Side-chain changes in an antibody Fv modelled against a Rap1a immunity protein

The target was a Rap1a immunity protein domain-containing protein from Betaproteobacteria, possibly a single domain of it: MKLFRIIPLIIGAVLLSQANAFAQSDLPKNDASTAALVELCKNLNDTDAQNFCFGFGEGVYQTYLANRNAKQKPSICFSSEAGTREVILQEFLAWNQSNPQFNQERAAKTLVRFFEARYPCK

The starting Fv, with its heavy and light chains each numbered sequentially, was: VH: QVQLQQSGDDLVKPGASVKLSCKASGYTFTDYGMDWIKQRPGQGLEWIGRIDPKNGDTYYNEIFKGKATLTVDISSSTAYIQLSSLSSEDSAVYFCARRGEKTINPAYWGQGTSVTVSS VL: DIQMTQSPASLSASVGETVTITCRTSGDIGVFLAWYQQKQGKSPQLLVYNTNILADGVPSRFSGSGSVTQYTLKISSLQPEDFGNYYCQHTVRSPYTFGGGTKVEIK

This is the structural model for those sequences.
């Protein structure tokens, strides 16, 4: 009957292994860096990645609008010369290739830098 | 299939005006800006301006302000350029061009319309 | 306004050679540089945009590079259909000016 005590302990170890697997679980890495966003946005054939990429960029812009001081001159001015979100994404990816110094910064900050560089106000 | 069909060539007198057309098909006309580009014989390309068909907003190269007027007719999916007070310097081929899906650069071009100004 | 200067104004090359065309700008245009090909009597055709992105249907023997104020179009393994005029254009801000052009002639 000593073998039965070992069997319950092995079952307990298996459950602890699954608990450790849940602790290391499928939770996404919370990496908000420019490099991580760029890698995600390059997945042109992945609809979920593209939807996230466009949603993130729109969220950054809307946050800029929500937090900006209405008494100050804006720093981002889109116009009808701007392309669609697909054009803007392609421009951002190309711009990032030439600006690797921002890769370890927060993606939201880098996106605002890009918007200000590409779509400045007069 | 994106197509831009331009109006036929014109022979005009100095001081006159001319209105050239660019009929678009194969896409939603109001979704894309339209550029106009000038090319004199044996010369390079000159960007004239851009019109946004959705709202009629225009952007001109300063050297063409007063010379060129860009308009659209949404109902016929047609862009126009009117050239006023024609002189020999206005003798050129005029292209319309639509931007690409992923760039604001002109990607789809009409065949061009030749304007000849002669006395 | 940003001035665009192309060099050389013309070049002659044999089929199979590699040629390089340069575009210099009077100000920083970042990545916002495009290249066009125009064959005799035809409309221009977009080859490259955003410095190094090939337009759809453009052969991989075309490549673009550069940054800031100096940009290059490279045509590897030149083909008979590649002769014609080449133009650069910037799209940083209006006016979206073109370079003066480079004529590529096949020997």
């Amino acid at each position: 009957m000593k073998l039965f005590r070992i069997i319950p302990l092995i079952i307990g170890a298996v459950l602890l292994s699954q608990a450790n697997a849940f602790a290391q679980s499928d939770l996404p890495k919370n990496d908000a860096s420019t490099a991580a966003l760029v890698e995600l946005c390059k997945n042109l054939n992945d609809t979920d990645a593209q939807n996230f990429c466009f949603g993130f960029g729109e969220g950054v812009y809307q946050t800029y609008l929500a937090n900006r001081n209405a008494k100050q001159k804006p720093s981002i001015c889109f116009s009808s010369e701007a392309g669609t979100r697909e054009v803007i994404l392609q421009e951002f990816l190309a711009w990032n290739q030439s600006n690797p110094q921002f890769n370890q910064e927060r993606a939201a900050k880098t996106l605002v830098r890009f918007f200000e560089a590409r779509y400045p106000c007069k | 299939q994106v197509q831009l069909q331009q109006s036929g060539d014109d022979l005009v007198k100095p001081g006159a005006s001319v209105k050239l057309s660019c009929k678009a098909s194969g896409y939603t006309f109001t979704d894309y800006g339209m550029d106009w580009i000038k090319q004199r014989p044996g010369q390079g390309l000159e960007w004239i301006g851009r019109i946004d068909p959705k709202n009629g907003d225009t952007y001109y190269n300063e050297i063409f302000k007063g010379k060129a007027t860009l308009t659209v007719d949404i109902s016929s999916s047609t862009a126009y350029i009117q050239l006023s007070s024609l002189s020999s310097e206005d003798s050129a081929v005029y292209f319309c061009a639509r931007r690409g899906e992923k760039t604001i650069n002109p990607a789809y071009w009409g065949q061009g319309t030749s304007v000849t100004v002669s006395s | 306004d940003i001035q665009m200067t192309q060099s050389p104004a013309s070049l002659s090359a044999s089929v199979g050679e590699t040629v390089t065309i340069t575009c210099r700008t009077s100000g920083d245009i970042g990545v916002f540089l495009a290249w066009y090909q125009q064959k005799q009597g035809k409309s221009p055709q977009l080859l490259v945009y955003n410095t190094n992105i090939l337009a759809d249907g453009v052969p991989s023997r075309f490549s673009g590079s550069g940054s800031v104020t100096q940009y290059t179009l490279k045509i590897s393994s030149l083909q008979p259909e590649d002769f014609g005029n080449y133009y650069c254009q910037h799209t940083v801000r209006s006016p979206y000016t073109f370079g003066g052009g480079t004529k590529v002639e096949i020997k």

All structures and outcomes reported here were predicted by computation, and none was measured in an experiment.

Step 1. The binding prediction for light S94->N was a large loss. The serine, in CDR-L3, had only grazed target E81, and with asparagine the Fv could not be placed reliably on the target. There may have been little room for a larger side chain, but so slight a contact did not explain the size of the loss. The starting Fv remained the working design.

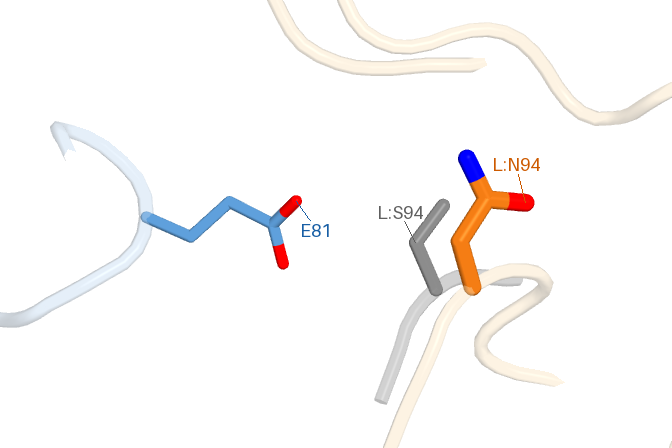
Light S94->N beside target E81, with the old side chain in gray, the new one in orange and the target in blue. These views use one predicted model apiece and draw its polar contacts as dashes; a bond that most other predictions lack is treated as absent in the text.

Step 2. Heavy Y59->N greatly lowered predicted affinity relative to the working design. This CDR-H2 tyrosine had hydrogen-bonded to S80 and rested against E81, both in a target loop. The variant had no dependable binding geometry. Asparagine can also form hydrogen bonds, but it probably lacked the reach and broad ring surface to serve both residues. The tyrosine stayed.

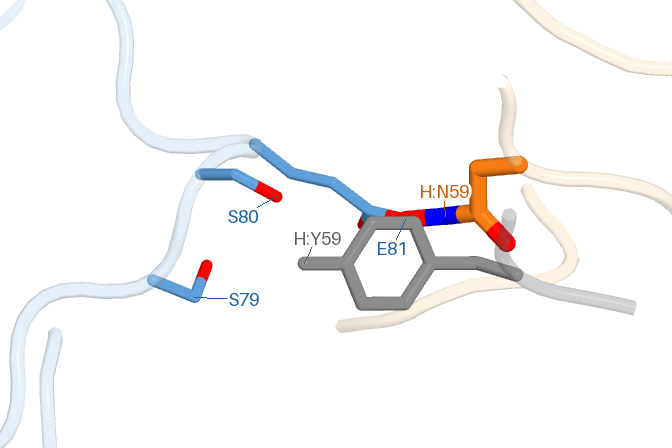
Heavy Y59->N with target S79, S80 and E81.

Step 3. The variant heavy K102->Q gave a large drop in predicted affinity. In CDR-H3, the lysine had brushed V87 and Q90 on a target helix, whereas the glutamine variant's position on the target was uncertain. One possibility was that a polar amide suited this patch less well than the long hydrocarbon stem of lysine, though the faint contacts offered little evidence. The change was dropped.

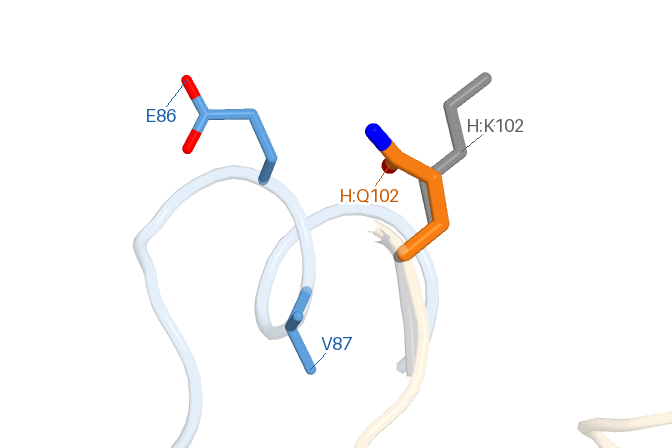
Heavy K102->Q near target E86 and V87.

Step 4. As a result of heavy K102->F and light S94->K together, predicted affinity fell sharply. The original residues had made only glancing contacts, heavy K102 with target V87 and Q90 and light S94 with target E81. No trustworthy complex emerged for the pair. A rigid ring at the first site or a long side chain at the second could have crowded the interface, and their effects could not be separated. Neither was kept.

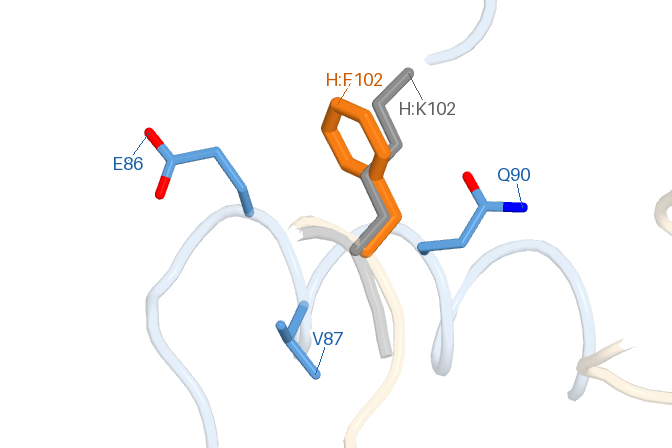
Heavy K102->F, one change of the pair, with target E86, V87 and Q90.

Step 5. For light Y96->W, the prediction was a large loss of binding. The CDR-L3 tyrosine had formed a hydrogen bond with target E81, and the tryptophan variant did not settle into a clear binding mode. Tryptophan is aromatic and can donate a hydrogen bond, but its bulkier ring holds the donor in a different place, probably a poor one for meeting the glutamate. The working design was unchanged.

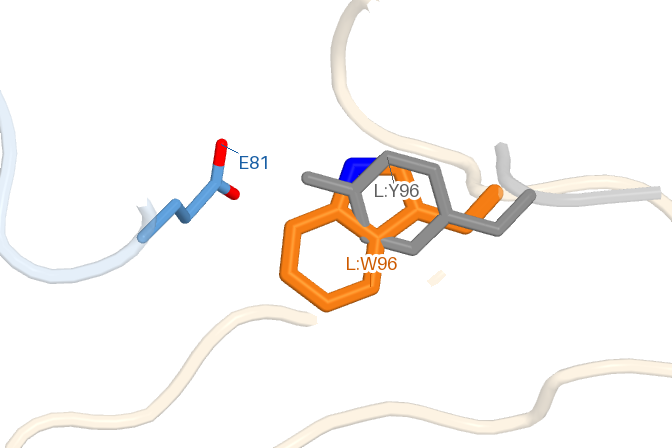
Light Y96->W next to target E81.

Step 6. Heavy T103->R combined with light Y96->I lowered predicted affinity, plainly but less steeply than the preceding changes. The CDR-H3 threonine had just reached target V87, while the tyrosine had supplied the hydrogen bond to target E81. The variant's placement was again unreliable. Isoleucine has no side-chain donor, which could account for a loss, but whether the arginine helped or hurt was unresolved. Both changes were set aside.

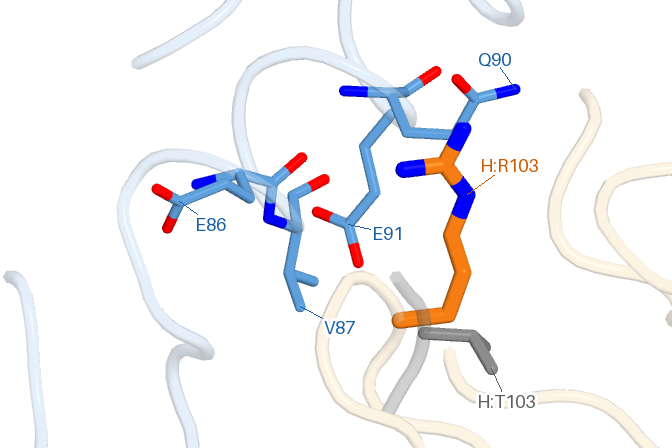
Heavy T103->R, one change of the pair, with target E86, V87, Q90 and E91.

Step 7. The variant light V31->K showed a large loss in predicted affinity. This CDR-L1 valine had sat against A94 and W95, a nonpolar patch on the target helix. With lysine there, no convincing arrangement of the complex was found. A compact hydrophobic side chain probably suited that patch better than a long one whose charged tip favors water. Valine was retained.

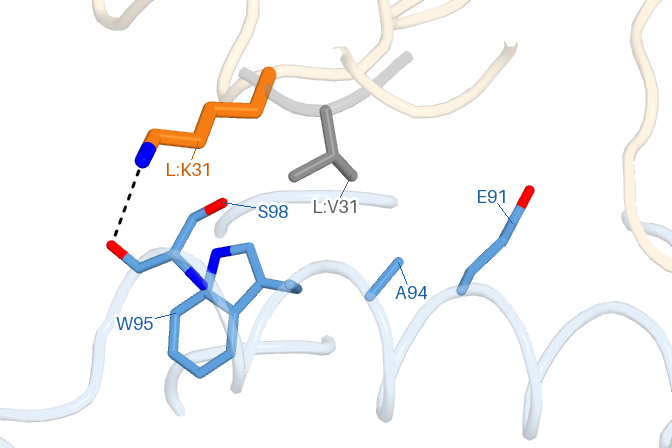
Light V31->K among target E91, A94, W95 and S98.

Step 8. With light N50->Y, predicted affinity decreased greatly. The asparagine, in CDR-L2, had lain against target A94, and the tyrosine variant could not be positioned with confidence. Contact with so small a residue as alanine suggested that the loop ran close to the helix, leaving too little space for an aromatic ring. The change was not carried forward.

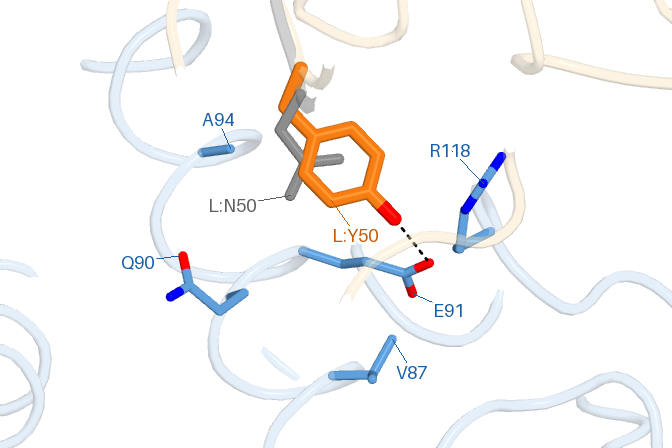
Light N50->Y with target V87, Q90, E91, A94 and R118.

Step 9. The computed effect of heavy I104->P on binding was a large loss. From CDR-H3, the isoleucine had lightly touched a broad stretch of the target: E81, A82 and G83 in the loop, and V87, E91 and R118 on helices. The proline variant had no well-defined fit. Isoleucine may have filled the space among these residues, and proline could also have bent CDR-H3 by restricting its backbone. The isoleucine stayed.

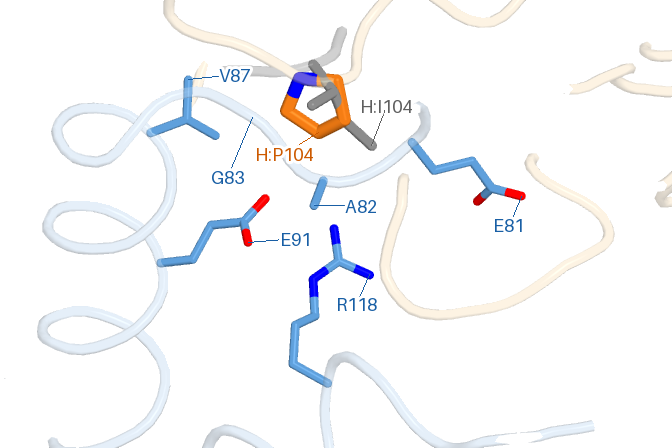
Heavy I104->P with target E81, A82, G83, V87, E91 and R118.

Step 10. Light T91->P left predicted affinity far below that of the working design. This CDR-L3 residue had hydrogen-bonded to target R118 through its backbone, as had its neighbor light V92. After the change, the binding geometry was uncertain. A backbone contact depends on loop shape, and the proline ring may have turned this segment away from the arginine. The change was discarded.

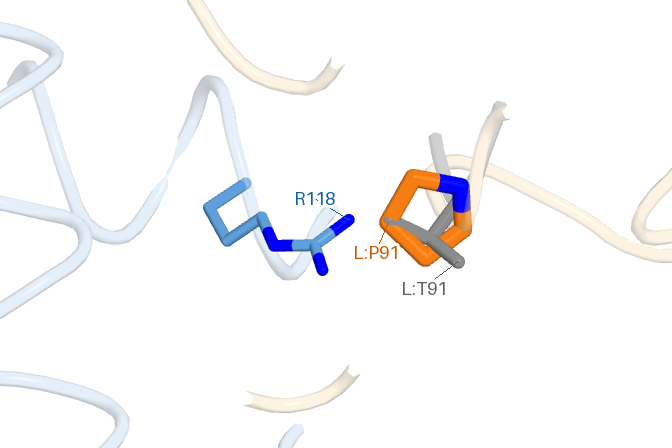
Light T91->P beside target R118.

Step 11. The variant light Y96->R brought a large predicted loss of affinity. The tyrosine's hydrogen bond to target E81 gave way to a complex too uncertain to interpret. Arginine can in principle form a salt bridge with glutamate, but opposite charge was evidently not enough in this model. The site seemed to favor a donor held in position by a ring of the right size. Tyrosine was kept.

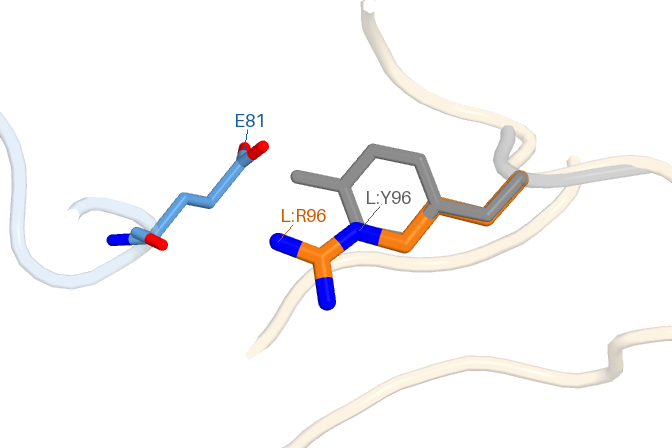
Light Y96->R next to target E81.

Step 12. As a result of heavy K102->L and light I53->T, predicted affinity increased. Where the lysine had only skimmed target V87 and Q90, the leucine lay against target E86 and Q90. Its branched nonpolar side chain plausibly fitted the hydrocarbon stems of those polar residues. Light position 53, in CDR-L2, had no persistent target contact as either isoleucine or threonine. The contacts therefore pointed toward leucine, but neither change was tested alone, and an indirect effect of threonine remained possible. Both entered the working design.

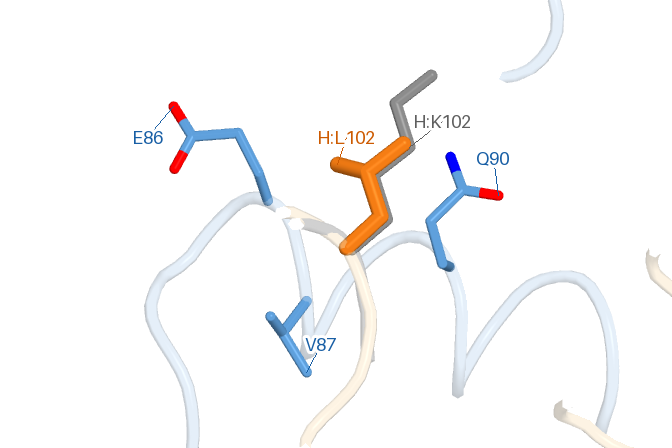
Heavy K102->L, one change of the pair, with target E86, V87 and Q90.

Step 13. The binding prediction for heavy L102->Q with light V31->T was a large loss against the new working design. The leucine had rested on target E86 and Q90, and the valine on target A94 and W95. The variant could not be seated reliably. Both changes put polar groups into packing contacts, although threonine kept roughly the shape of valine. Glutamine at heavy 102 had already fared badly in step 3, so the threonine's share was unknown. Neither change was adopted.

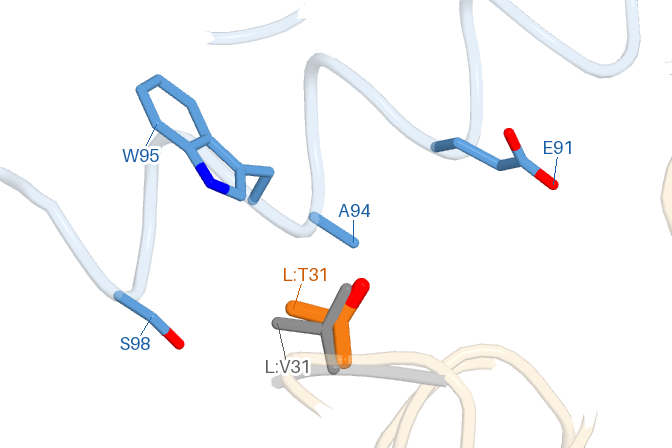
Light V31->T, one change of the pair, with target E91, A94, W95 and S98.

Step 14. Light Y96->F greatly reduced predicted affinity. In the working design the tyrosine both hydrogen-bonded to target E81 and pressed against it, while the phenylalanine variant yielded no credible binding mode. Because phenylalanine keeps the ring and lacks only the hydroxyl, this was the clearest sign that the hydrogen bond itself mattered. The tyrosine remained.

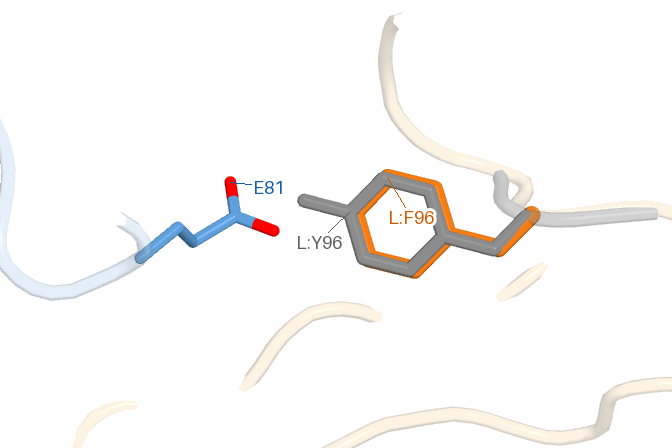
Light Y96->F next to target E81.

Step 15. The variant carrying light V31->A and light Y96->W showed a steep fall in predicted affinity. It replaced the residues that had covered target A94 and W95 and bonded to target E81, and its position on the target was unresolved. Alanine may have been too short to cover the nonpolar patch. However, tryptophan alone had produced a large loss in step 5, so this result said little about alanine. Both changes were dropped.

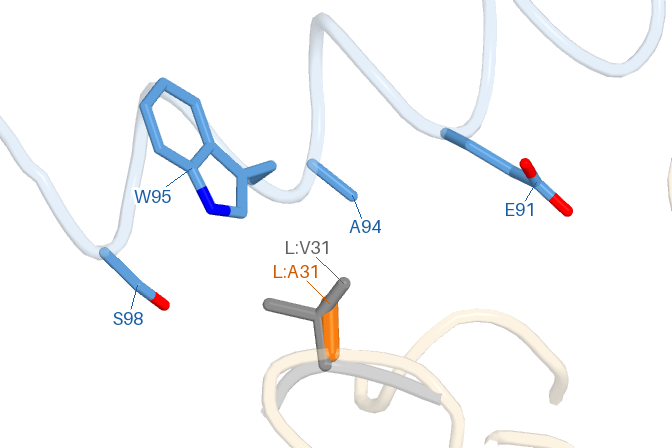
Light V31->A, one change of the pair, with target E91, A94, W95 and S98.

Step 16. With light G30->Q, predicted affinity increased greatly. The CDR-L1 glycine had made no lasting contact with the target. Glutamine reached target A117, lying against it and hydrogen-bonding to its backbone. Across the interface, heavy D52 and heavy N55 gained hydrogen bonds to target S80, with D52 also packing against it, while heavy Y59 lost a hydrogen bond to that serine. The long, neutral side chain probably supplied a new anchor and may have shifted how the whole Fv sat. The change joined the working design.

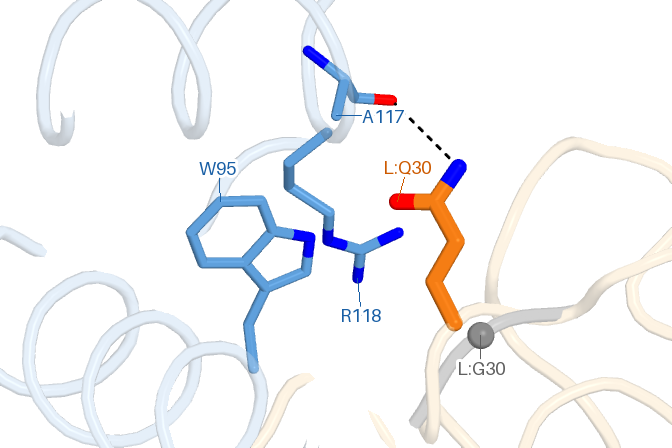
Light G30->Q with target W95, A117 and R118.

Step 17. The computed effect of heavy D57->E on binding was about neutral. Both acids hydrogen-bonded to target S80 from CDR-H2. With the longer glutamate, heavy Y59 regained a hydrogen bond to S80 but stopped packing against it, and heavy D52 and heavy N55 lost their hydrogen bonds to it. The polar groups around the serine appeared able to trade roles with little net effect. The working design kept its aspartate.

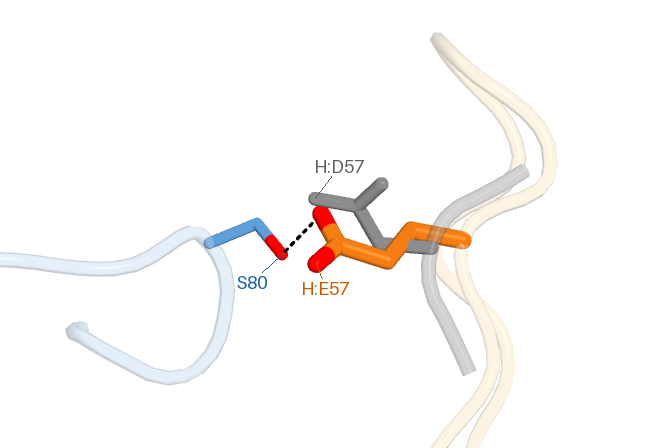
Heavy D57->E beside target S80.

The best design overall came from step 16 and carried heavy K102->L, light I53->T and light G30->Q. Its predicted binding was far better than that of the starting Fv, and its interface was modelled with confidence.

The final sequence was: VH: QVQLQQSGDDLVKPGASVKLSCKASGYTFTDYGMDWIKQRPGQGLEWIGRIDPKNGDTYYNEIFKGKATLTVDISSSTAYIQLSSLSSEDSAVYFCARRGELTINPAYWGQGTSVTVSS VL: DIQMTQSPASLSASVGETVTITCRTSGDIQVFLAWYQQKQGKSPQLLVYNTNTLADGVPSRFSGSGSVTQYTLKISSLQPEDFGNYYCQHTVRSPYTFGGGTKVEIK

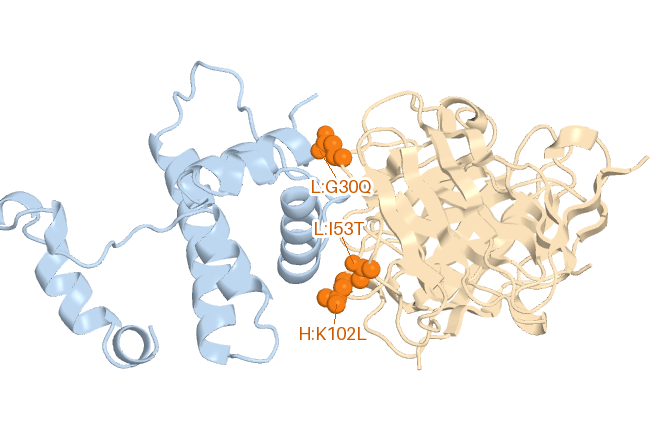
The whole final complex, with the target in pale blue, the binder in pale orange and the side chains that differ from the start as orange spheres.

At the target's loop, the predictions favored well-placed hydrogen-bonding groups. Target S80 was met by heavy D52, N55 and D57, with glutamate tolerated at heavy 57. Heavy Y59 bonded to the S80 backbone in the final model and lay against target S80 and E81. Target E81 favored tyrosine at light 96, where a bare ring, a larger ring and a positive charge all fared badly.

Along the target helix spanning E86 to S98, the favored contacts were mostly close packing. Heavy L102 met target E86 and Q90, although its benefit was seen only together with light T53. Compact side chains at light V31 and N50 met target A94, and the aromatic light F32 lay against target E91, W95 and R118. Light N52 added a hydrogen bond to target Q97. On the other helix, target R118 bonded to the backbone of light T91 and V92, and target A117 favored the reach and amide of light Q30, the only single change that raised predicted affinity.

The predictions argued against proline at heavy 104 or light 91, lysine at light 31, tyrosine at light 50, asparagine at light 94 and glutamine at heavy 102. Overall, they favored keeping the tyrosines at heavy 59 and light 96, preserving the loop shapes, and adding contacts from positions that had made few or none.